The target was the serine/threonine-protein kinase RsbW from Streptoalloteichus. Its binding site was largely helical, with hydrophobic side chains lying among acidic and basic ones.

Target sequence: MRRGDGRPGTATDSGRAATNGHGDGGHTAVTNGRAWRTDPVTRVELRLDAAVENLPLLRLVAGDLAMRRDHDLDTISDVQMAVDEAAAALLEVIVGSDTLCCRFEAAPDAVRVSLEAWSAAPAGPDQDSLGWRLLTALVDVVRVSVTAAAGGGHRVCVEFTRTPAGSEAP

The starting design was a 65-residue minibinder: SKEEELKFYKELLKEDKKFLEYFKKIFDAMSKDSSEKDKQYLKNRMGETEEVIKSLEEQIKKREN

Modelled complex:
Amino acid sequence: MRRGDGRPGTATDSGRAATNGHGDGGHTAVTNGRAWRTDPVTRVELRLDAAVENLPLLRLVAGDLAMRRDHDLDTISDVQMAVDEAAAALLEVIVGSDTLCCRFEAAPDAVRVSLEAWSAAPAGPDQDSLGWRLLTALVDVVRVSVTAAAGGGHRVCVEFTRTPAGSEAP
Amino acid sequence: SKEEELKFYKELLKEDKKFLEYFKKIFDAMSKDSSEKDKQYLKNRMGETEEVIKSLEEQIKKREN
């Protein structure tokens, strides 16, 4: 039985999930030669005021992280546009929140982004909007969740994954 | 430092100009039959981006003098 060889399962413990959250402090381990990890995943978390004026910063960070993992210009551009559309979609529906939390995971084979905010309202992004259609066209996977928050209200999250399109075989 | 702040604002400005071009390309490619809601979405996003660009340009100008 595969789950018996480790708490989150043997494949997960020998793969990626355990190393991603398992005691390694993220970006500091990547930026120091003595603390260099063997997997080339860069993680960044931003907490920003929930306002469109902060979207340029999100795009800048997304672009830099994708570039550090040698993603091509089209992938970098797509991730930058996607993070902006995802953030804009959240900002349009959240009620009473001052803060947007964005988490980036950049690896050579994929860029993953999670945006989250608290909201007094249970509404998720308008998935019929042009902005949403643009988002889904730019990335490979988009997931939305609206869940009850501890202490009241809702946690609204948009996650996406972008992989290099048409990457050449080795 | 003032030099580091200037570099930071110039990087943001560069990214916002790229982002504006993204929306302009989509807007220019829209057919005349595209919905008014979709056209208005792009106009709003372009307007927001242009205001951010203007603000960044003002911040850069102040710091260069």
């Amino acid at each position: 039985m595969r789950r018996g060889d480790g708490r989150p399962g043997t494949a997960t413990d020998s793969g990626r999930a355990a190393t991603n959250g398992h005691g390694d402090g993220g970006h500091t381990a990547v930026t120091n030669g003595r603390a260099w990890r063997t997997d080339p995943v860069t993680r960044v978390e931003l907490r920003l005021d929930a306002a469109v004026e902060n979207l340029p910063l999100l795009r800048l960070v997304a672009g830099d992280l994708a570039m550090r993992r040698d993603h091509d210009l089209d992938t970098i551009s797509d991730v930058q546009m996607a993070v902006d559309e995802a953030a804009a979609a959240l900002l349009e529906v959240i009620v009473g929140s001052d803060t947007l939390c964005c988490r980036f995971e950049a690896a050579p084979d994929a860029v993953r982004v999670s945006l989250e905010a608290w909201s007094a309202a249970p509404a998720g992004p308008d998935q019929d909007s042009l902005g949403w259609r643009l988002l889904t066209a730019l990335v490979d996977v988009v997931r939305v969740s609206v869940t009850a928050a501890a202490g009241g209200g809702h946690r609204v999250c948009v996650e996406f994954t972008r992989t290099p399109a048409g990457s050449e075989a080795p | 430092s003032k030099e580091e702040e200037l570099k930071f604002y110039k990087e943001l400005l560069k990214e916002d100009k790229k982002f504006l071009e993204y929306f302009k390309k989509i807007f220019d490619a829209m057919s005349k039959d595209s919905s008014e809601k979709d056209k208005q979405y792009l106009k709003n996003r372009m307007g927001e981006t242009e205001e951010v660009i203007k603000s960044l340009e003002e911040q850069i100008k102040k710091r260069e003098n």

The binder laid two helices against three stretches of the target, around P56 to L60, Q80 to E85, and D126 to L134. None of the designs was made or assayed, so all structures and binding effects are predictions. Each variant was built on and compared with the best design so far, called the template.

The first variant combined Y to H at position 22, in helix 1, with Y to F at position 41, in helix 2. Y22 had rested on target M81, while Y41 had hydrogen-bonded to target E85 and lain against L130 and G131. Given these swaps, the model expected diminished binding, and the template was retained. Both new rings kept their packing partners, but F41 lacked the hydroxyl that had reached E85. That loss was a plausible cause, although the two swaps were not separated.

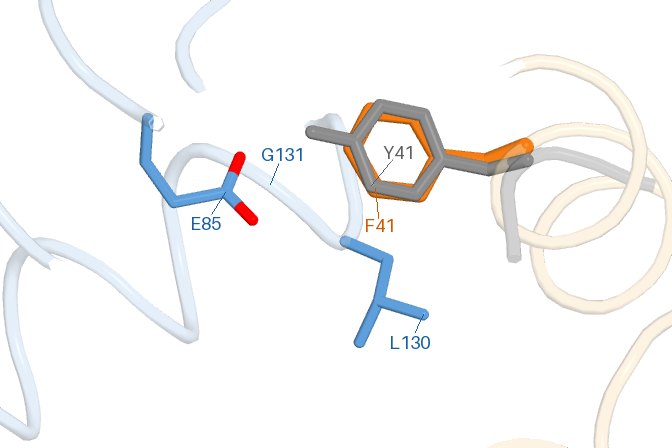
Y to F at position 41 beside target E85, L130 and G131, with the old side chain gray, the new one orange and target residues blue. The close-ups each come from a single predicted structure, whose polar contacts are dashed; only those that persist from model to model count as bonds in the text.

In helix 1, E to S at position 15 shortened a side chain that had touched target L60 and hydrogen-bonded to Q80. The edited binder was predicted to bind about as strongly, and the swap was not kept. S15 only grazed target R59, which suggested that the glutamate's contacts had contributed little.

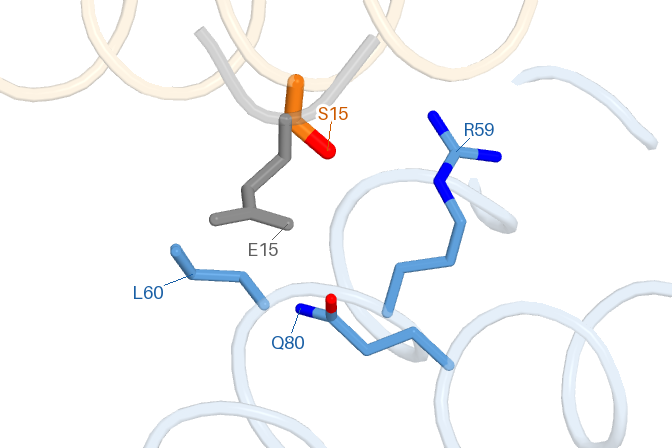
E to S at position 15, with target R59, L60 and Q80.

K to A at position 61 replaced a helix 2 lysine that had no lasting contact with the target. With this swap introduced, predicted binding stayed about the same, and the template stood. The alanine also lay clear of the target, which probably explained the lack of effect.

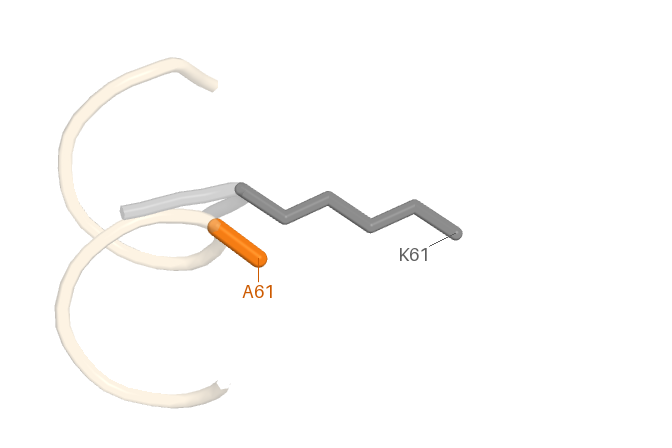
K to A at position 61, with no target residue near enough to draw.

Y to E at position 41 was then paired with R to N at position 45, one turn along helix 2. Y41 had engaged target E85, L130 and G131, and R45 had formed salt bridges with target D84 and E85. The model expected greatly diminished binding, and the pair was discarded. The variant could not be placed reliably on the target. Removing a positive charge and adding a negative one beside two carboxylates probably created repulsion, though neither swap could be blamed alone.

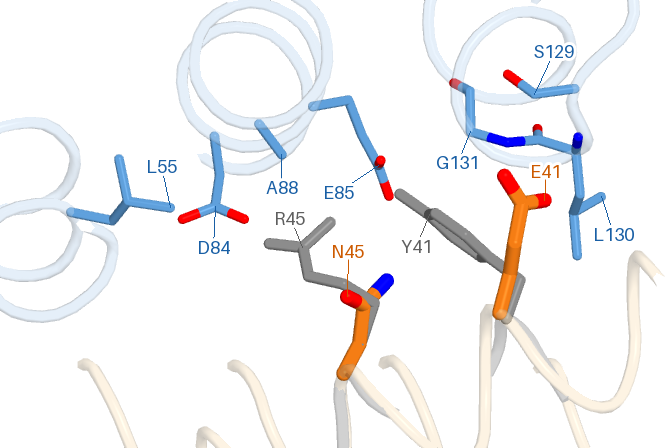
Y to E at position 41 and R to N at position 45, overlaid on the template's pose near target D84, E85, L130 and G131.

R to Y at position 45, made by itself, replaced the arginine that bridged target D84 and E85. This binder was predicted to bind far less strongly and was set aside. No dependable binding arrangement emerged. A neutral, rigid ring cannot offset two negative charges as a guanidinium group can, so the result pointed to the salt bridges as an anchor.

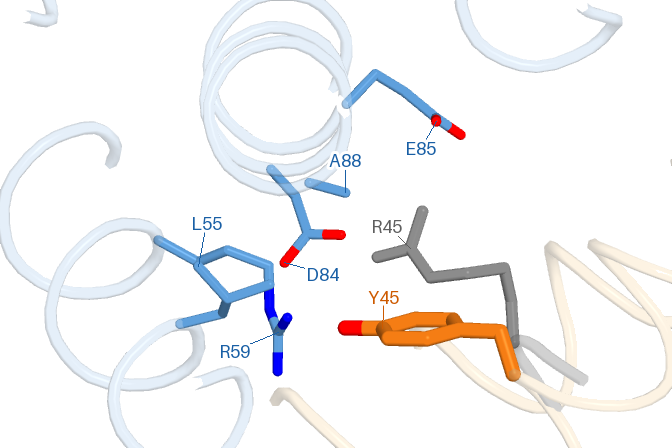
R to Y at position 45, overlaid on the template's pose near target L55, R59, D84, E85 and A88.

Further along helix 2, V to I at position 52 enlarged a side chain that had sat against target P56. When it was introduced, predicted binding improved, and this variant became the template. I52 kept the P56 contact and also reached target E53. Isoleucine retains valine's branched shape with one more carbon, which likely filled space at the edge of the interface.

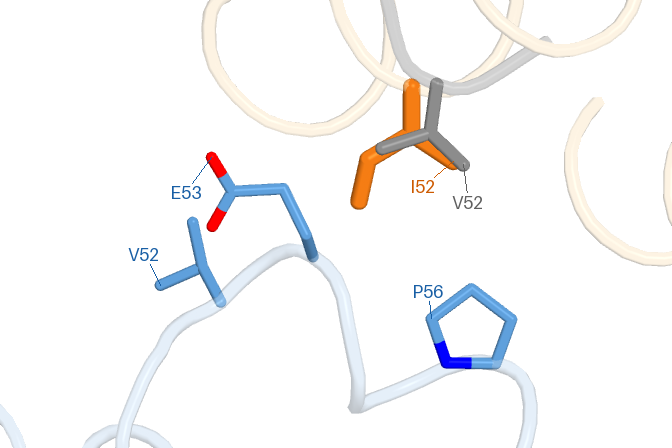
V to I at binder position 52, with the target's own V52, E53 and P56.

E to D at position 11 shortened a helix 1 residue that had no consistent partner on the target. Given this swap, the model expected essentially unaltered binding, so it was not adopted. D11 likewise found no partner and carried the same charge, presumably leaving the interface undisturbed.

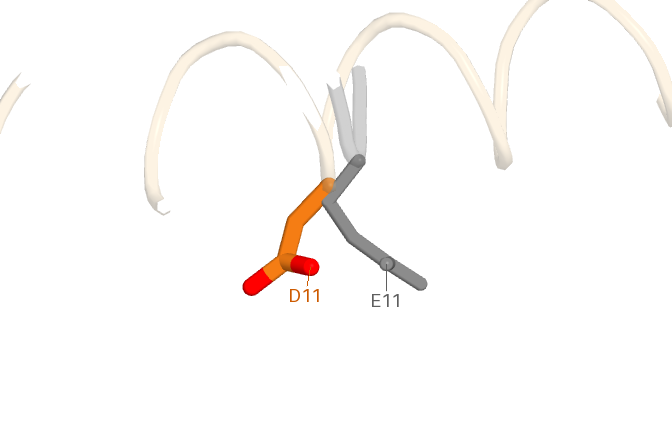
E to D at position 11, with no target residue within drawing range.

I to L at position 26, in helix 1, altered a residue that had leaned on target L134. The binder was predicted to hold the target about as strongly, and I26 stayed. Leucine met the same partner, suggesting that this hydrophobic contact was indifferent to where the side chain branched.

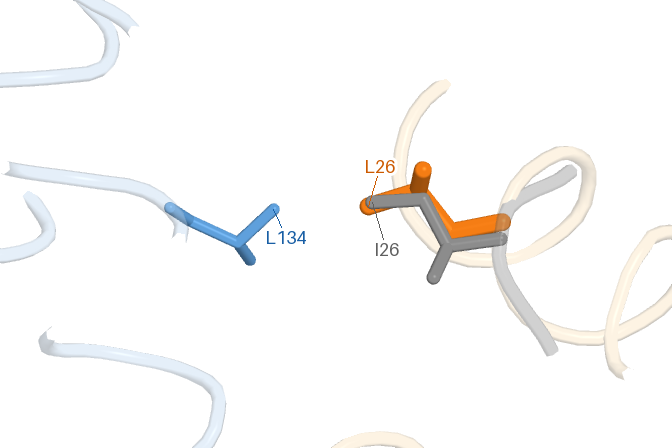
I to L at position 26, beside target L134.

Two helix 1 swaps came next, E to S at position 15 and F to H at position 23. In this template E15 had only brushed target Q80, and F23 had lain against target E85. With both introduced, modelled binding improved, and they joined I52 in a new template. S15 now hydrogen-bonded to target R59, and H23 to E85. A polar ring probably suited that carboxylate better than a phenyl ring had. The serine alone had made little difference on the starting design, but the histidine was never tried alone, so the gain could have required both.

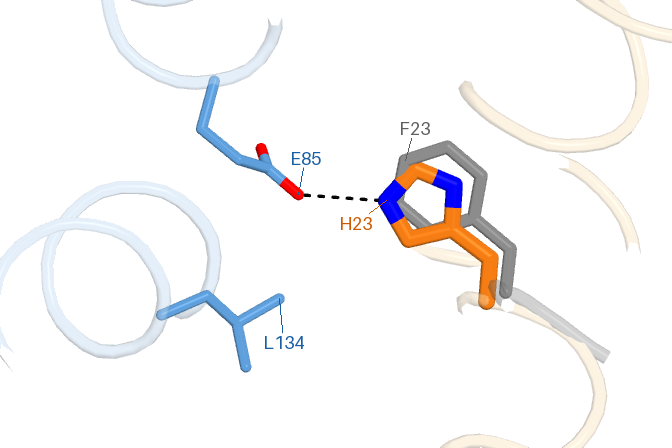
F to H at position 23, with target E85 and L134.

E to A at position 21 removed a helix 1 charge that had made no sustained contact with the target. The model expected much the same binding, and the template was unchanged. A21 made no such contact either, consistent with a position outside the binding face.

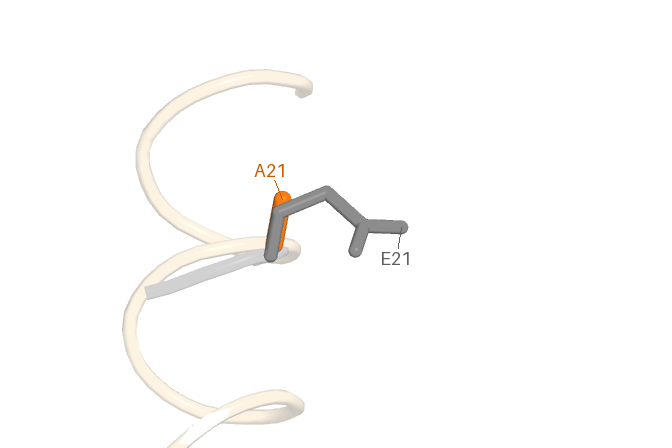
E to A at position 21, with no target residue close enough to show.

Y to F at position 22 took the hydroxyl off the ring that rested on target M81. So edited, the binder was predicted to bind about as strongly, and the tyrosine was retained. F22 touched target L134 as well as M81. The hydroxyl therefore seemed dispensable, and the added contact brought no evident benefit.

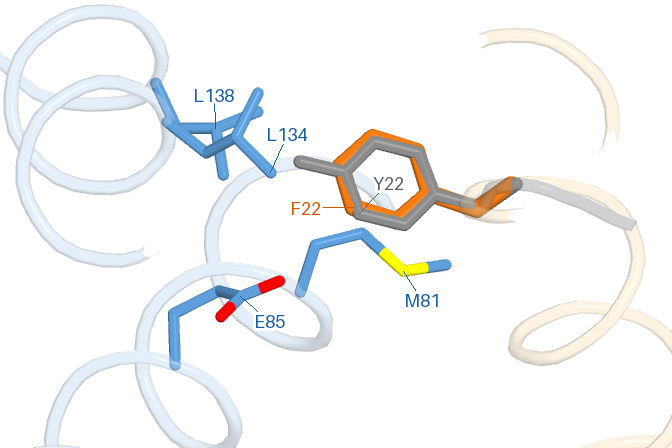
Y to F at position 22, among target M81, E85, L134 and L138.

F to H at position 19 changed a helix 1 ring that had nestled among target R59, M81 and D84. After this swap, computed binding stayed about the same, and it was not carried forward. H19 kept all three contacts and added a hydrogen bond to D84. The cost of removing water from a more polar ring may have cancelled that gain.

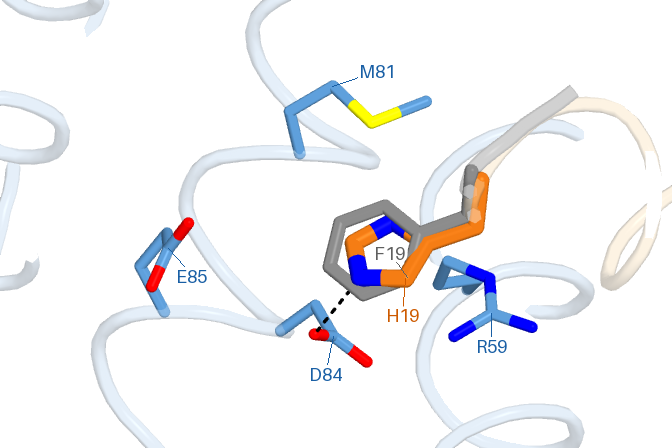
F to H at position 19, among target R59, M81, D84 and E85.

In helix 2, D to W at position 38 replaced a residue that had touched target L130 and formed a salt bridge with R133. Given the tryptophan, the model expected sharply diminished binding, and the variant was dropped. Its position on the target was too uncertain for contacts to be assigned. The lost charge pair, crowding by the large indole, or both could have been responsible.

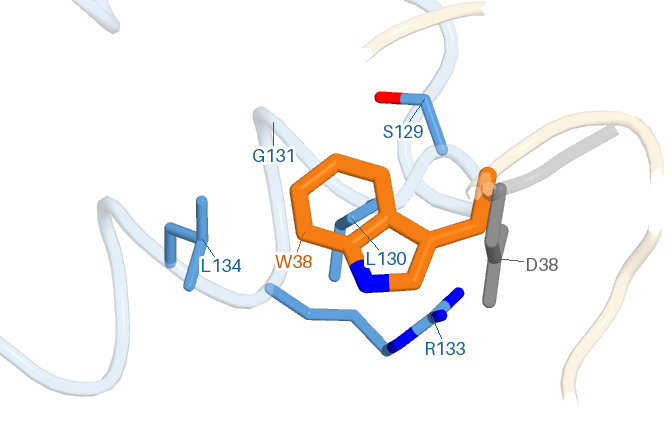
D to W at position 38, overlaid on the template's pose near target L130, R133 and L134.

Another variant joined F to A at position 19 with E to A at position 21. F19 had contacted target R59, M81 and D84, whereas E21 had no regular partner. The binder was predicted to bind about as strongly, and the template stood. A19 touched only R59, A21 remained out of contact, and binder K18 gained a hydrogen bond to target Q80. That bond may have compensated, or the ring may have mattered less than its contacts implied, as its tolerance of histidine also suggested.

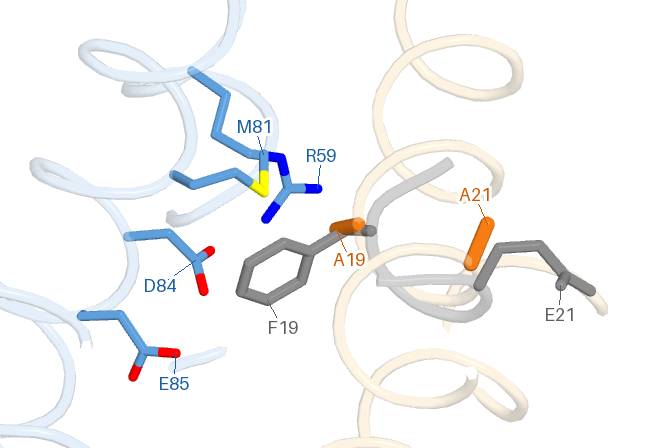
F to A at position 19 and E to A at position 21, with target R59, M81, D84 and E85.

D to A at position 16, in helix 1, trimmed a residue that had met target P56 and formed a salt bridge with R59. With alanine introduced, predicted binding remained about level, and D16 was kept. A16 made only glancing contact with R59. The contacts did not explain why losing this salt bridge cost so little.

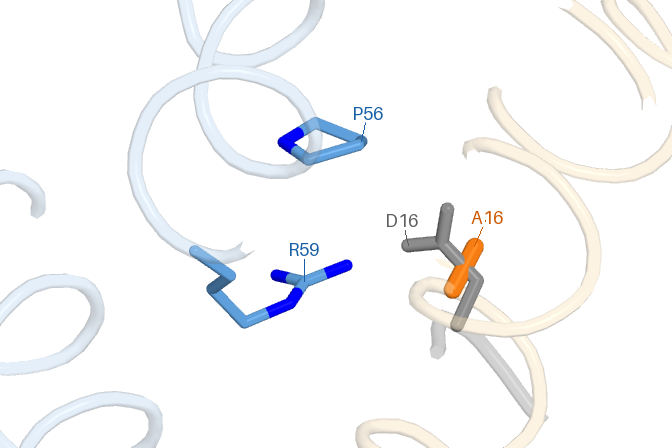
D to A at position 16, beside target P56 and R59.

R to M at position 45 and E to L at position 48 made helix 2 more hydrophobic. R45 had paired with target D84 and E85, and E48 had lain against target V52. The model expected greatly diminished binding, and neither swap was kept. M45 touched target A88 in place of the acidic pair, L48 stayed on target V52, and binder I52 lost its contact with target E53. The missing salt bridges were the likeliest cause, in line with the other replacements of R45, although a contribution from L48 could not be excluded.

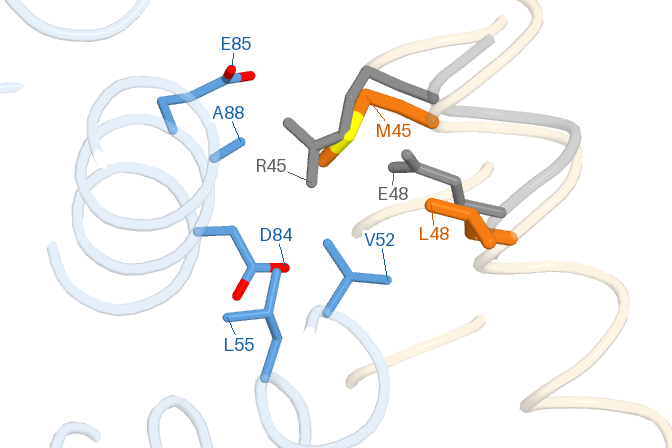
R to M at position 45 and E to L at position 48, with target V52, D84, E85 and A88.

Y to I at position 22 put a branched aliphatic side chain where the ring had met target M81. This binder was predicted to bind less strongly, and the template was retained. I22 still touched M81, so the contacts alone did not account for the decline. Because phenylalanine had been tolerated, a flat ring may have covered the methionine better.

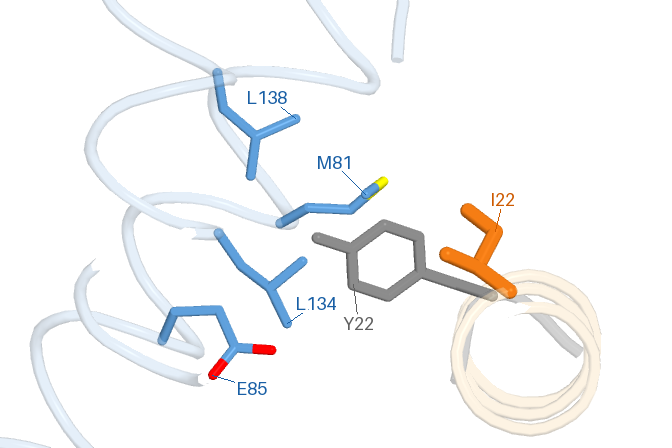
Y to I at position 22, among target M81, E85, L134 and L138.

The best design overall carried E to S at position 15, F to H at position 23 and V to I at position 52. Its predicted binding was far better than that of the starting design, and its interface was modelled with moderate confidence.

Final sequence: SKEEELKFYKELLKSDKKFLEYHKKIFDAMSKDSSEKDKQYLKNRMGETEEIIKSLEEQIKKREN

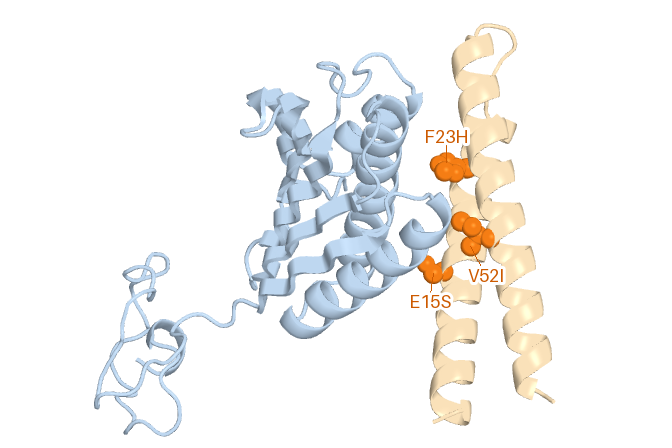
The whole final complex, with the target pale blue, the binder pale orange and the changed side chains S15, H23 and I52 as orange spheres.

Taken together, the predictions favored a binder whose helix 2 matched the target's charges, with arginine at position 45 facing D84 and E85 and aspartate at 38 facing R133. Tyrosine at 41 also appeared useful for its hydrogen bond to target E85, though it was only changed alongside other swaps. Isoleucine at 52 was preferred to valine against target E53 and P56. On helix 1, the predictions favored serine at 15 together with histidine at 23, hydrogen-bonding to target R59 and E85, along with tyrosine or phenylalanine at 22 against M81. Either isoleucine or leucine served at 26, and binder positions 11, 16, 19, 21 and 61 tolerated the swaps tried. The changes to avoid were an uncharged residue at 45, tryptophan at 38, isoleucine at 22 and, less certainly, loss of the tyrosine at 41.